# Shaping a nanobody against a RelE/ParE family toxin

A tryptophan lies near a tyrosine on a strand of the target, a type II toxin-antitoxin system RelE/ParE family toxin from Pseudonocardiaceae. The rest of the site consists of helices and a short, glycine-rich loop.

Target sequence: MRQPIWRYYEAPGGGQTAAREIAKELGGDVRLVAKLAGLQDRITSGETLPRDCTPLGDGLVEARLSVQRNEWRLFYAVREDGLVLLALCFAAKKSQTIPRMIKQARKRLAEWDRRV

Starting nanobody: DVQLVESGGGLVQPGGSLRLSCAASGRTINNSIIGWFRQAPGKEREFVVAIYRGIIVYDAVSLEGRFTISRDNAKNTVYLQINSLRPEDTAVYYCASLRPTESSSSIESGNYDYWGQGTLVTVSS

Predicted complex (target, then binder):
Amino acid sequence: MRQPIWRYYEAPGGGQTAAREIAKELGGDVRLVAKLAGLQDRITSGETLPRDCTPLGDGLVEARLSVQRNEWRLFYAVREDGLVLLALCFAAKKSQTIPRMIKQARKRLAEWDRRV
Amino acid sequence: DVQLVESGGGLVQPGGSLRLSCAASGRTINNSIIGWFRQAPGKEREFVVAIYRGIIVYDAVSLEGRFTISRDNAKNTVYLQINSLRPEDTAVYYCASLRPTESSSSIESGNYDYWGQGTLVTVSS
């Protein structure tokens, strides 16, 4: 079976993009880049660790990473029959609340789903 | 394993713009951090900006966002757009590649695995 590929949410017109938001949160931290890369690779291969992910329903998933005492969340969705991993938002817990991140992710996923 | 070749340097006027290229061969750079560094005459090499998988990893604070990095994966090439050029931007610009690991170092001091030969940018005074 083909492994899924990562895609990054991009609003119609290109204004809001998950890739740009991820870049902002990474802030030049190589350790955080390595942690995100590792998490994404484990999700892709289906080899997630017990604390990596929490399913939120309707294909939406909360993925976690931490460096030292700081925590981030990546919200993504599984789409196109498991062939696409759609990154919807990424934020540090200290800069956004989890409910706000979930709300944004659901809004973006709903917009993505209407394009079909 | 990876060869990096910078191009696009030259002589420019203050306030001008220039786009540098970092072409990679031998291996795709999709899974590497590609960083830009520069070294002015008589100074130590300093970090400019880096990119990973289309994500901007970090800008040097002293550059005030005048440097924009982008990637073209089809061409295996990274670009550095330099805007509002100043005489102090005169330097040899190098690209370098680093595979991120969870035992990572600082992106600014990083032990980058491969380095290009450099391209000279001169900003007239």
């Amino acid at each position: 079976m083909r492994q899924p590929i990562w895609r990054y949410y991009e609003a119609p017109g290109g204004g809001q993009t998950a890739a740009r938001e991820i870049a902002k949160e990474l802030g030049g931290d190589v350790r955080l880049v390595a942690k995100l890369a590792g998490l994404q690779d484990r999700i892709t291969s289906g080899e997630t660790l017990p604390r990596d992910c929490t399913p939120l329903g309707d294909g939406l998933v909360e993925a976690r990473l931490s460096v030292q005492r700081n925590e981030w969340r990546l919200f993504y969705a599984v789409r196109e029959d498991g062939l696409v991993l759609l990154a919807l938002c990424f934020a540090a817990k200290k800069s956004q609340t989890i409910p706000r991140m979930i709300k944004q992710a659901r809004k973006r996923l709903a917009e993505w789903d209407r394009r079909v | 394993d990876v060869q990096l070749v910078e191009s696009g340097g030259g002589l420019v006027q203050p306030g001008g713009s220039l786009r540098l290229s970092c072409a990679a061969s031998g291996r795709t750079i999709n899974n590497s951090i590609i960083g830009w560094f520069r070294q002015a005459p008589g100074k130590e090499r300093e970090f400019v900006v880096a990119i990973y998988r289309g994500i901007i990893v970090y800008d040097a604070v002293s550059l005030e966002g005048r440097f924009t990095i982008s990637r073209d994966n089809a061409k295996n090439t990274v670009y550095l757009q330099i805007n509002s050029l100043r005489p102090e931007d005169t330097a040899v610009y190098y690209c370098a590649s680093l595979r991120p690991t969870e035992s990572s170092s600082s992106i600014e001091s990083g032990n980058y695995d491969y380095w290009g030969q450099g391209t000279l940018v001169t900003v007239s005074s």

Residues are numbered sequentially along each chain, without an antibody numbering scheme. All structures and changes in binding here come from computation, not experiment.

## Glycine 54 to threonine

What follows from changing the binder's glycine 54 to threonine in CDR2?

The candidate is predicted to bind far better and becomes the working design. Gly54 has no steady contact, whereas Thr54 packs against target Tyr8 and hydrogen-bonds to it. Binder Ile55 also gains contact with target Val33, and binder Tyr58 with target Arg20. Threonine's hydroxyl and methyl groups probably suit a tyrosine, which is likewise part polar and part nonpolar.

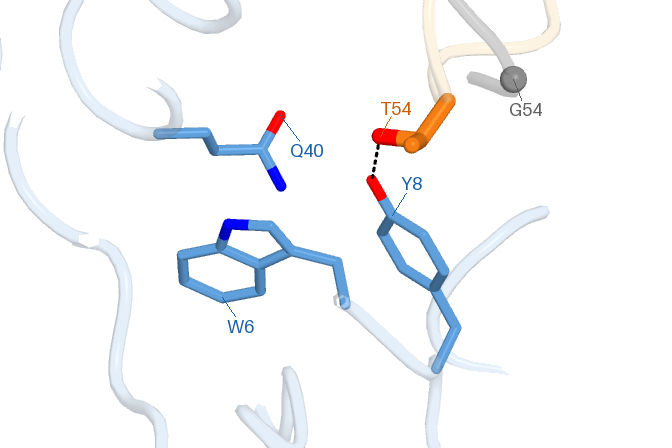
Glycine 54 (gray, old binder overlaid on the new pose) to threonine (orange), with target Trp6, Tyr8 and Gln40 in blue. The close-ups each come from a single predicted structure, whose polar contacts are dashed; the text goes by what most predictions agree on, which may be fewer bonds.

## Isoleucine 56 to threonine

How does isoleucine 56 to threonine, in the same loop, fare?

It is predicted to bind far worse, so Ile56 stays. Isoleucine only grazes target Ala23, and threonine has no steady partner. So faint a contact does not explain so large a loss.

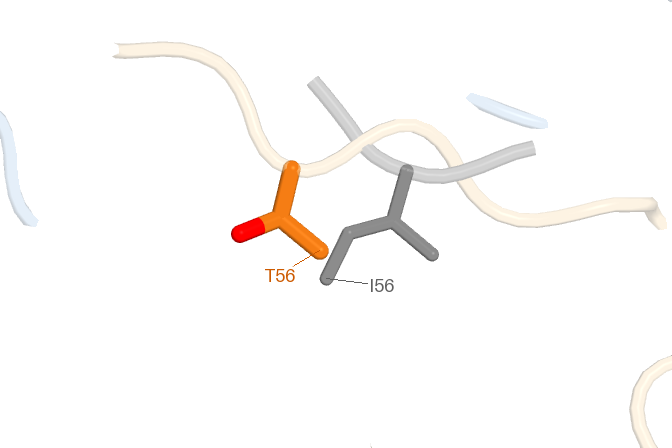
Isoleucine 56 to threonine, with no target residue near enough to draw.

## Threonine 54 to serine, glutamate 102 to serine, serine 105 to asparagine

What if threonine 54 to serine accompanies two CDR3 substitutions, glutamate 102 to serine and serine 105 to asparagine?

The combination is predicted to bind worse and is dropped. Ser54 trades the contacts with target Tyr8 for a hydrogen bond to target Gln40. Position 102 loses its light touch on target Arg31, while Asn105 forms a backbone hydrogen bond with target Val30. Binder Leu63 gains packing against target Arg20, and binder Ser104 loses its packing against target Val30. This candidate cannot separate the three effects.

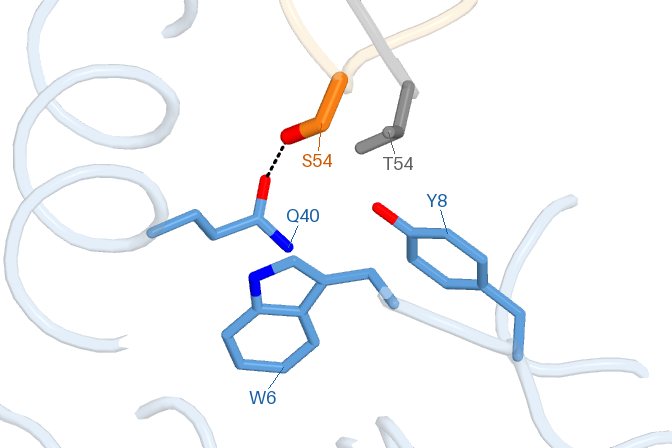
Threonine 54 to serine, with target Trp6, Tyr8 and Gln40.

## Arginine 53 to glutamate

What does reversing a CDR2 charge, arginine 53 to glutamate, do?

The nanobody is predicted to bind far worse, and Arg53 is retained. Arginine forms a salt bridge with target Asp41, which glutamate would probably repel. The candidate has no reliable modelled pose, so its own contacts are unknown.

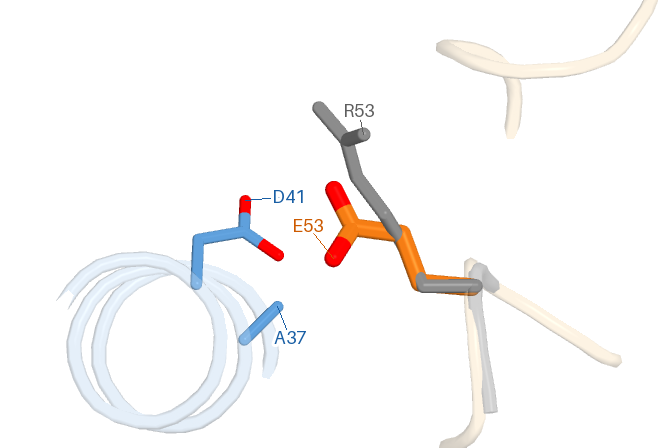
Arginine 53 to glutamate, overlaid on the earlier pose, with target Ala37 and Asp41.

## Tyrosine 52 to arginine

How does the neighboring substitution, tyrosine 52 to arginine, compare with the working design?

This candidate is predicted to bind far worse and is set aside. Tyr52 rests on Val33 and Ala37 of a target helix, while the arginine variant cannot be placed with confidence. A flexible, charged side chain is plausibly a poor replacement for a ring on this nonpolar patch.

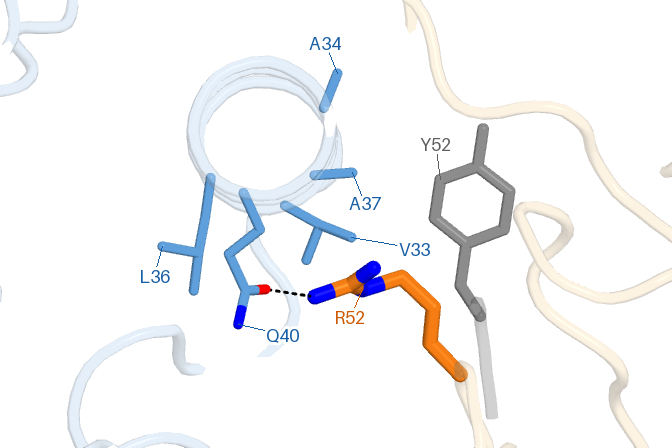
Tyrosine 52 to arginine, with target Val33, Ala34, Leu36, Ala37 and Gln40.

## Threonine 54 to serine, serine 105 to asparagine, isoleucine 107 to arginine

What comes of combining threonine 54 to serine, serine 105 to asparagine and isoleucine 107 to arginine?

The result is predicted to bind far worse, and none is kept. In CDR3, Ile107 shares a backbone hydrogen bond with target Gly28 and packs against target Gly28 and Val33; Arg107 lies against target Gly27 instead. Asn105 bonds to the backbone of that Gly27 and packs against Gly28. Ser54 bonds to target Gln40 and, through its own backbone, to target Tyr8, but loses the packing there. Other contacts rearrange too, leaving the cause unresolved.

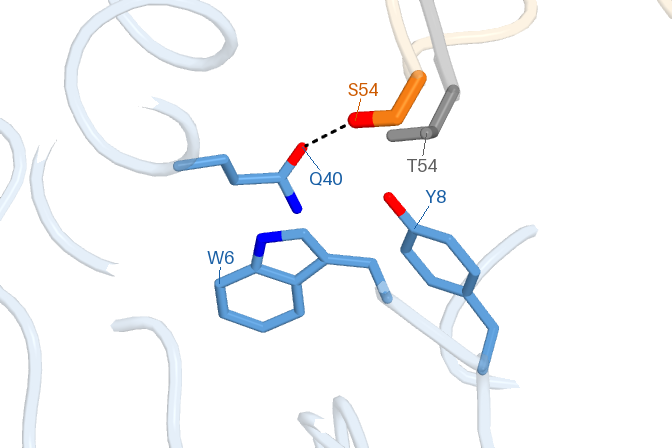
Threonine 54 to serine within this combination, with target Trp6, Tyr8 and Gln40.

## Threonine 54 to serine

What does threonine 54 to serine do alone?

With only this substitution, the design is predicted to bind far worse, so Thr54 remains. Serine's backbone hydrogen-bonds to target Tyr8, but the packing is gone. Since serine lacks only threonine's methyl group, that group probably matters, either by touching the tyrosine or by orienting the hydroxyl.

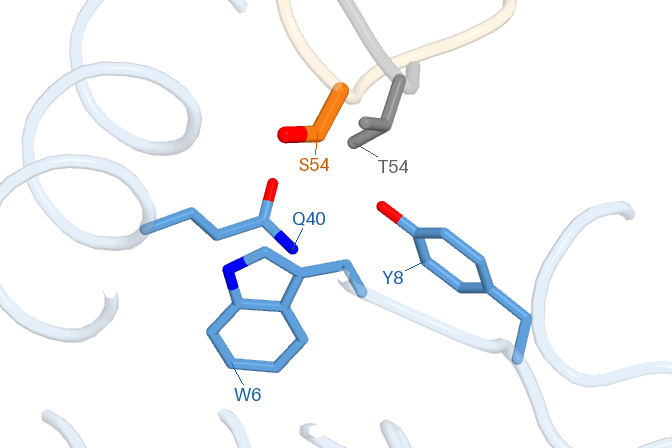
Threonine 54 to serine alone, with target Trp6, Tyr8 and Gln40.

## Isoleucine 56 to tyrosine

How does the interface respond to isoleucine 56 to tyrosine?

The candidate is predicted to bind worse and is not adopted. Tyrosine packs against target Ala19 and Arg20, where isoleucine merely brushes target Ala23, so added contact does not account for the outcome. Isoleucine may instead help support the shape of CDR2.

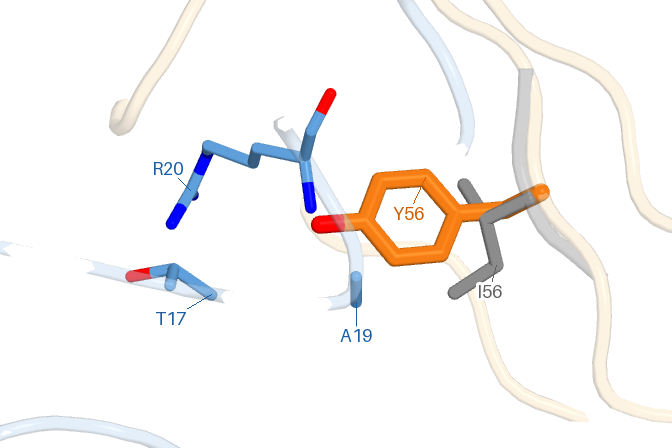
Isoleucine 56 to tyrosine, with target Thr17, Ala19 and Arg20.

## Isoleucine 55 to glutamate

What is the effect of isoleucine 55 to glutamate, also in CDR2?

This version is predicted to bind worse, and Ile55 stays. Isoleucine sits against target Val33, Leu36 and Ala37. Glutamate instead packs against target Tyr8 and bonds to its backbone, and the pose shifts. Binder Arg53 and Ile56 gain contacts, but binder Thr54 loses its hold on Tyr8. The nonpolar helix face probably disfavors a charge.

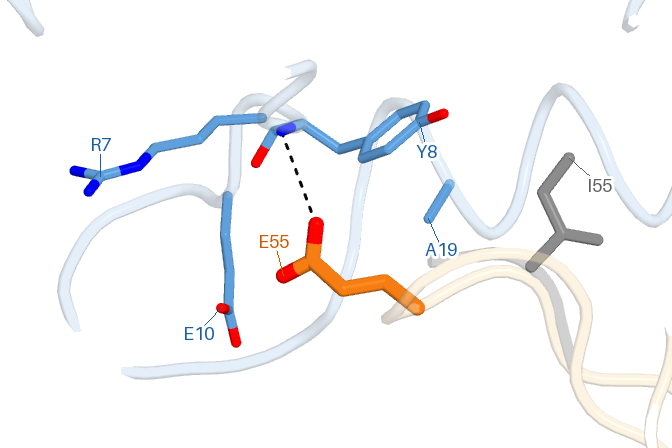
Isoleucine 55 to glutamate, old binder overlaid on the new pose, with target Arg7, Tyr8, Glu10 and Ala19.

## Valine 57 to isoleucine

What difference does one carbon make in valine 57 to isoleucine?

The candidate is predicted to bind better and takes over as the working design. In CDR2, Val57 only skims target Ala23, Gly28 and Val33, whereas Ile57 packs against target Ala23, Leu26 and Val33. The longer side chain appears to fill a hydrophobic gap.

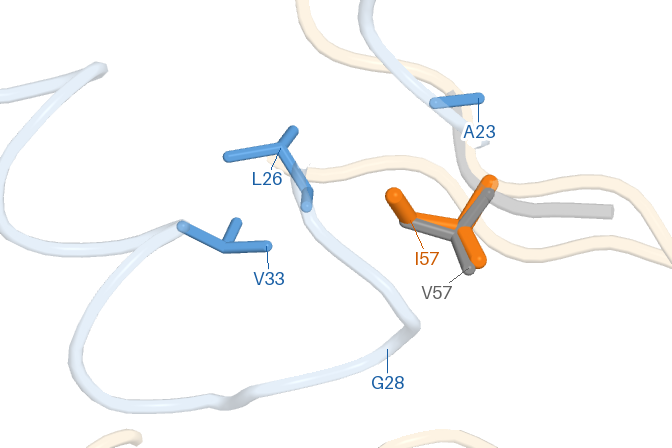
Valine 57 to isoleucine, with target Ala23, Leu26, Gly28 and Val33.

## Serine 104 to glycine

What happens in CDR3 with serine 104 to glycine?

Predicted binding is about the same, and the working design keeps serine. Ser104 has no steady contact, and Gly104 only just reaches target Arg31. Binder Tyr52 loses its packing against target Ala34, with little apparent net cost.

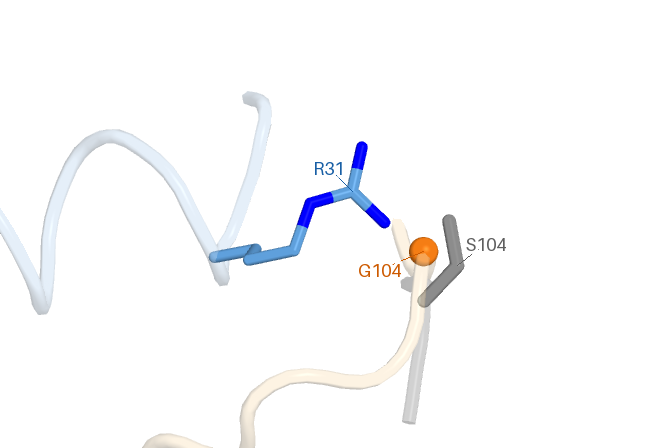
Serine 104 to glycine, with target Arg31.

## Glutamate 102 to serine, serine 104 to glycine, serine 106 to leucine

How do glutamate 102 to serine, serine 104 to glycine and serine 106 to leucine fare together?

The candidate is predicted to bind better, and all three enter the working design. Gly104 now makes a backbone hydrogen bond with target Val30. Leu106 packs against target Gly28 and pairs with its backbone, where Ser106 makes only glancing contact. Position 102 still touches the target lightly. Binder Ile107 gives up its bond and packing with Gly28, and binder Tyr52 leaves target Ala34.

CDR3 seems to settle differently along the target, perhaps helped by glycine's flexibility. Gly104 alone is neutral, so the credit goes to the combination.

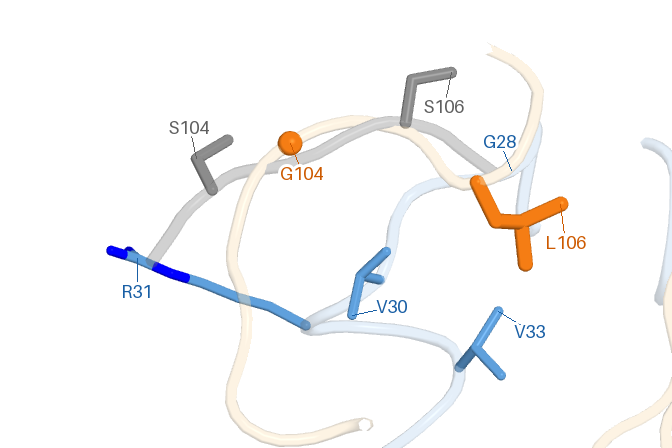
Serine 106 to leucine and serine 104 to glycine, with target Gly28, Val30, Arg31 and Val33.

## Arginine 53 to phenylalanine, isoleucine 56 to leucine, leucine 98 to isoleucine

What results from arginine 53 to phenylalanine, isoleucine 56 to leucine and leucine 98 to isoleucine?

This design is predicted to bind far worse and is discarded. Phe53 lies against target Gly38 and Asp41 but cannot form the salt bridge. Leu56 has no steady contact, and position 98 in CDR3 grazes target Val30 either way. Binder Thr54 also loses its packing against target Trp6 and its hydrogen bond to target Tyr8. The missing charge pair is a plausible cause, though it is not isolated.

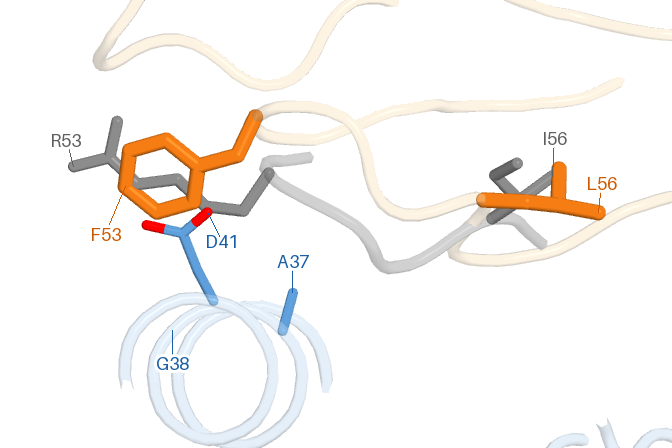
Arginine 53 to phenylalanine and isoleucine 56 to leucine, old binder overlaid on the new pose, with target Ala37, Gly38 and Asp41.

## Isoleucine 34 to valine

What about the binder's isoleucine 34 to valine, in CDR1?

It is predicted to bind about as well and is not carried forward. Neither side chain steadily touches the target, which fits the result.

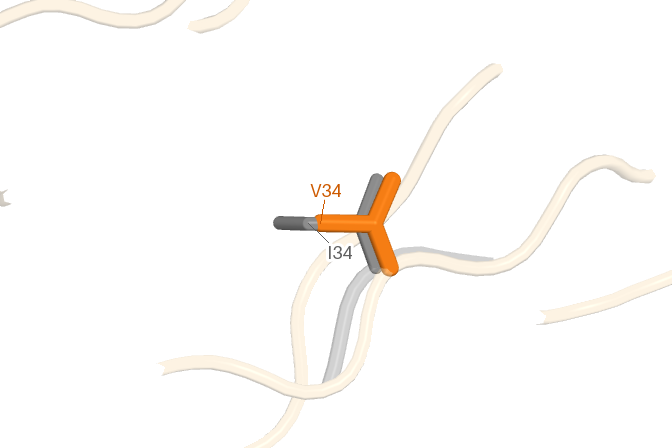
Isoleucine 34 to valine, with no target residue close enough to show.

## Isoleucine 55 to tryptophan

Where does isoleucine 55 to tryptophan lead?

The candidate is predicted to bind far worse, so Ile55 is kept. Packing against target Val33, Leu36 and Ala37 gives way to faint contact with target Trp6 and Tyr8, and binder Thr54 loses its hold on both aromatics. Tryptophan is probably too bulky for isoleucine's place, suggesting that shape matters here as well as hydrophobicity.

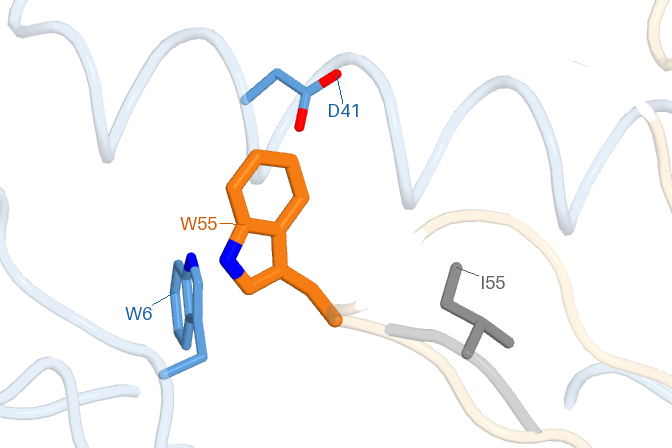
Isoleucine 55 to tryptophan, old binder overlaid on the new pose, with target Trp6 and Asp41.

## The resulting design and the target's preferences

The best design carries glycine 54 to threonine, valine 57 to isoleucine, glutamate 102 to serine, serine 104 to glycine and serine 106 to leucine. It is predicted to bind far better than the starting nanobody, with a confidently modelled interface.

Final sequence: DVQLVESGGGLVQPGGSLRLSCAASGRTINNSIIGWFRQAPGKEREFVVAIYRTIIIYDAVSLEGRFTISRDNAKNTVYLQINSLRPEDTAVYYCASLRPTSSGSLIESGNYDYWGQGTLVTVSS

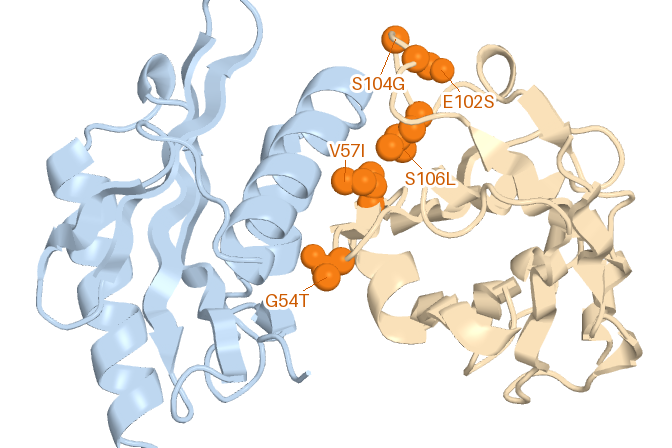
The final complex, with the target pale blue, the binder pale orange and side chains that differ from the start as orange spheres.

The predictions favor an interface carried mainly by CDR2. Binder Arg53 supplies a positive charge for target Asp41, and binder Thr54 offers both packing and hydrogen bonding at the target's Trp6 and Tyr8 patch. The nonpolar helix surfaces suit an aromatic ring at binder position 52 and isoleucines at 55 and 57. Isoleucine is also favored at 56, although its contacts do not show why. Binder Ile33 covers target Val30, while Gly104 and Leu106, introduced with Ser102, pair the CDR3 backbone with target Val30 and Gly28.

The predictions disfavor arginine at binder position 52, a negative charge at 53, glycine or serine at 54, threonine or tyrosine at 56, and an acidic or very bulky side chain at 55.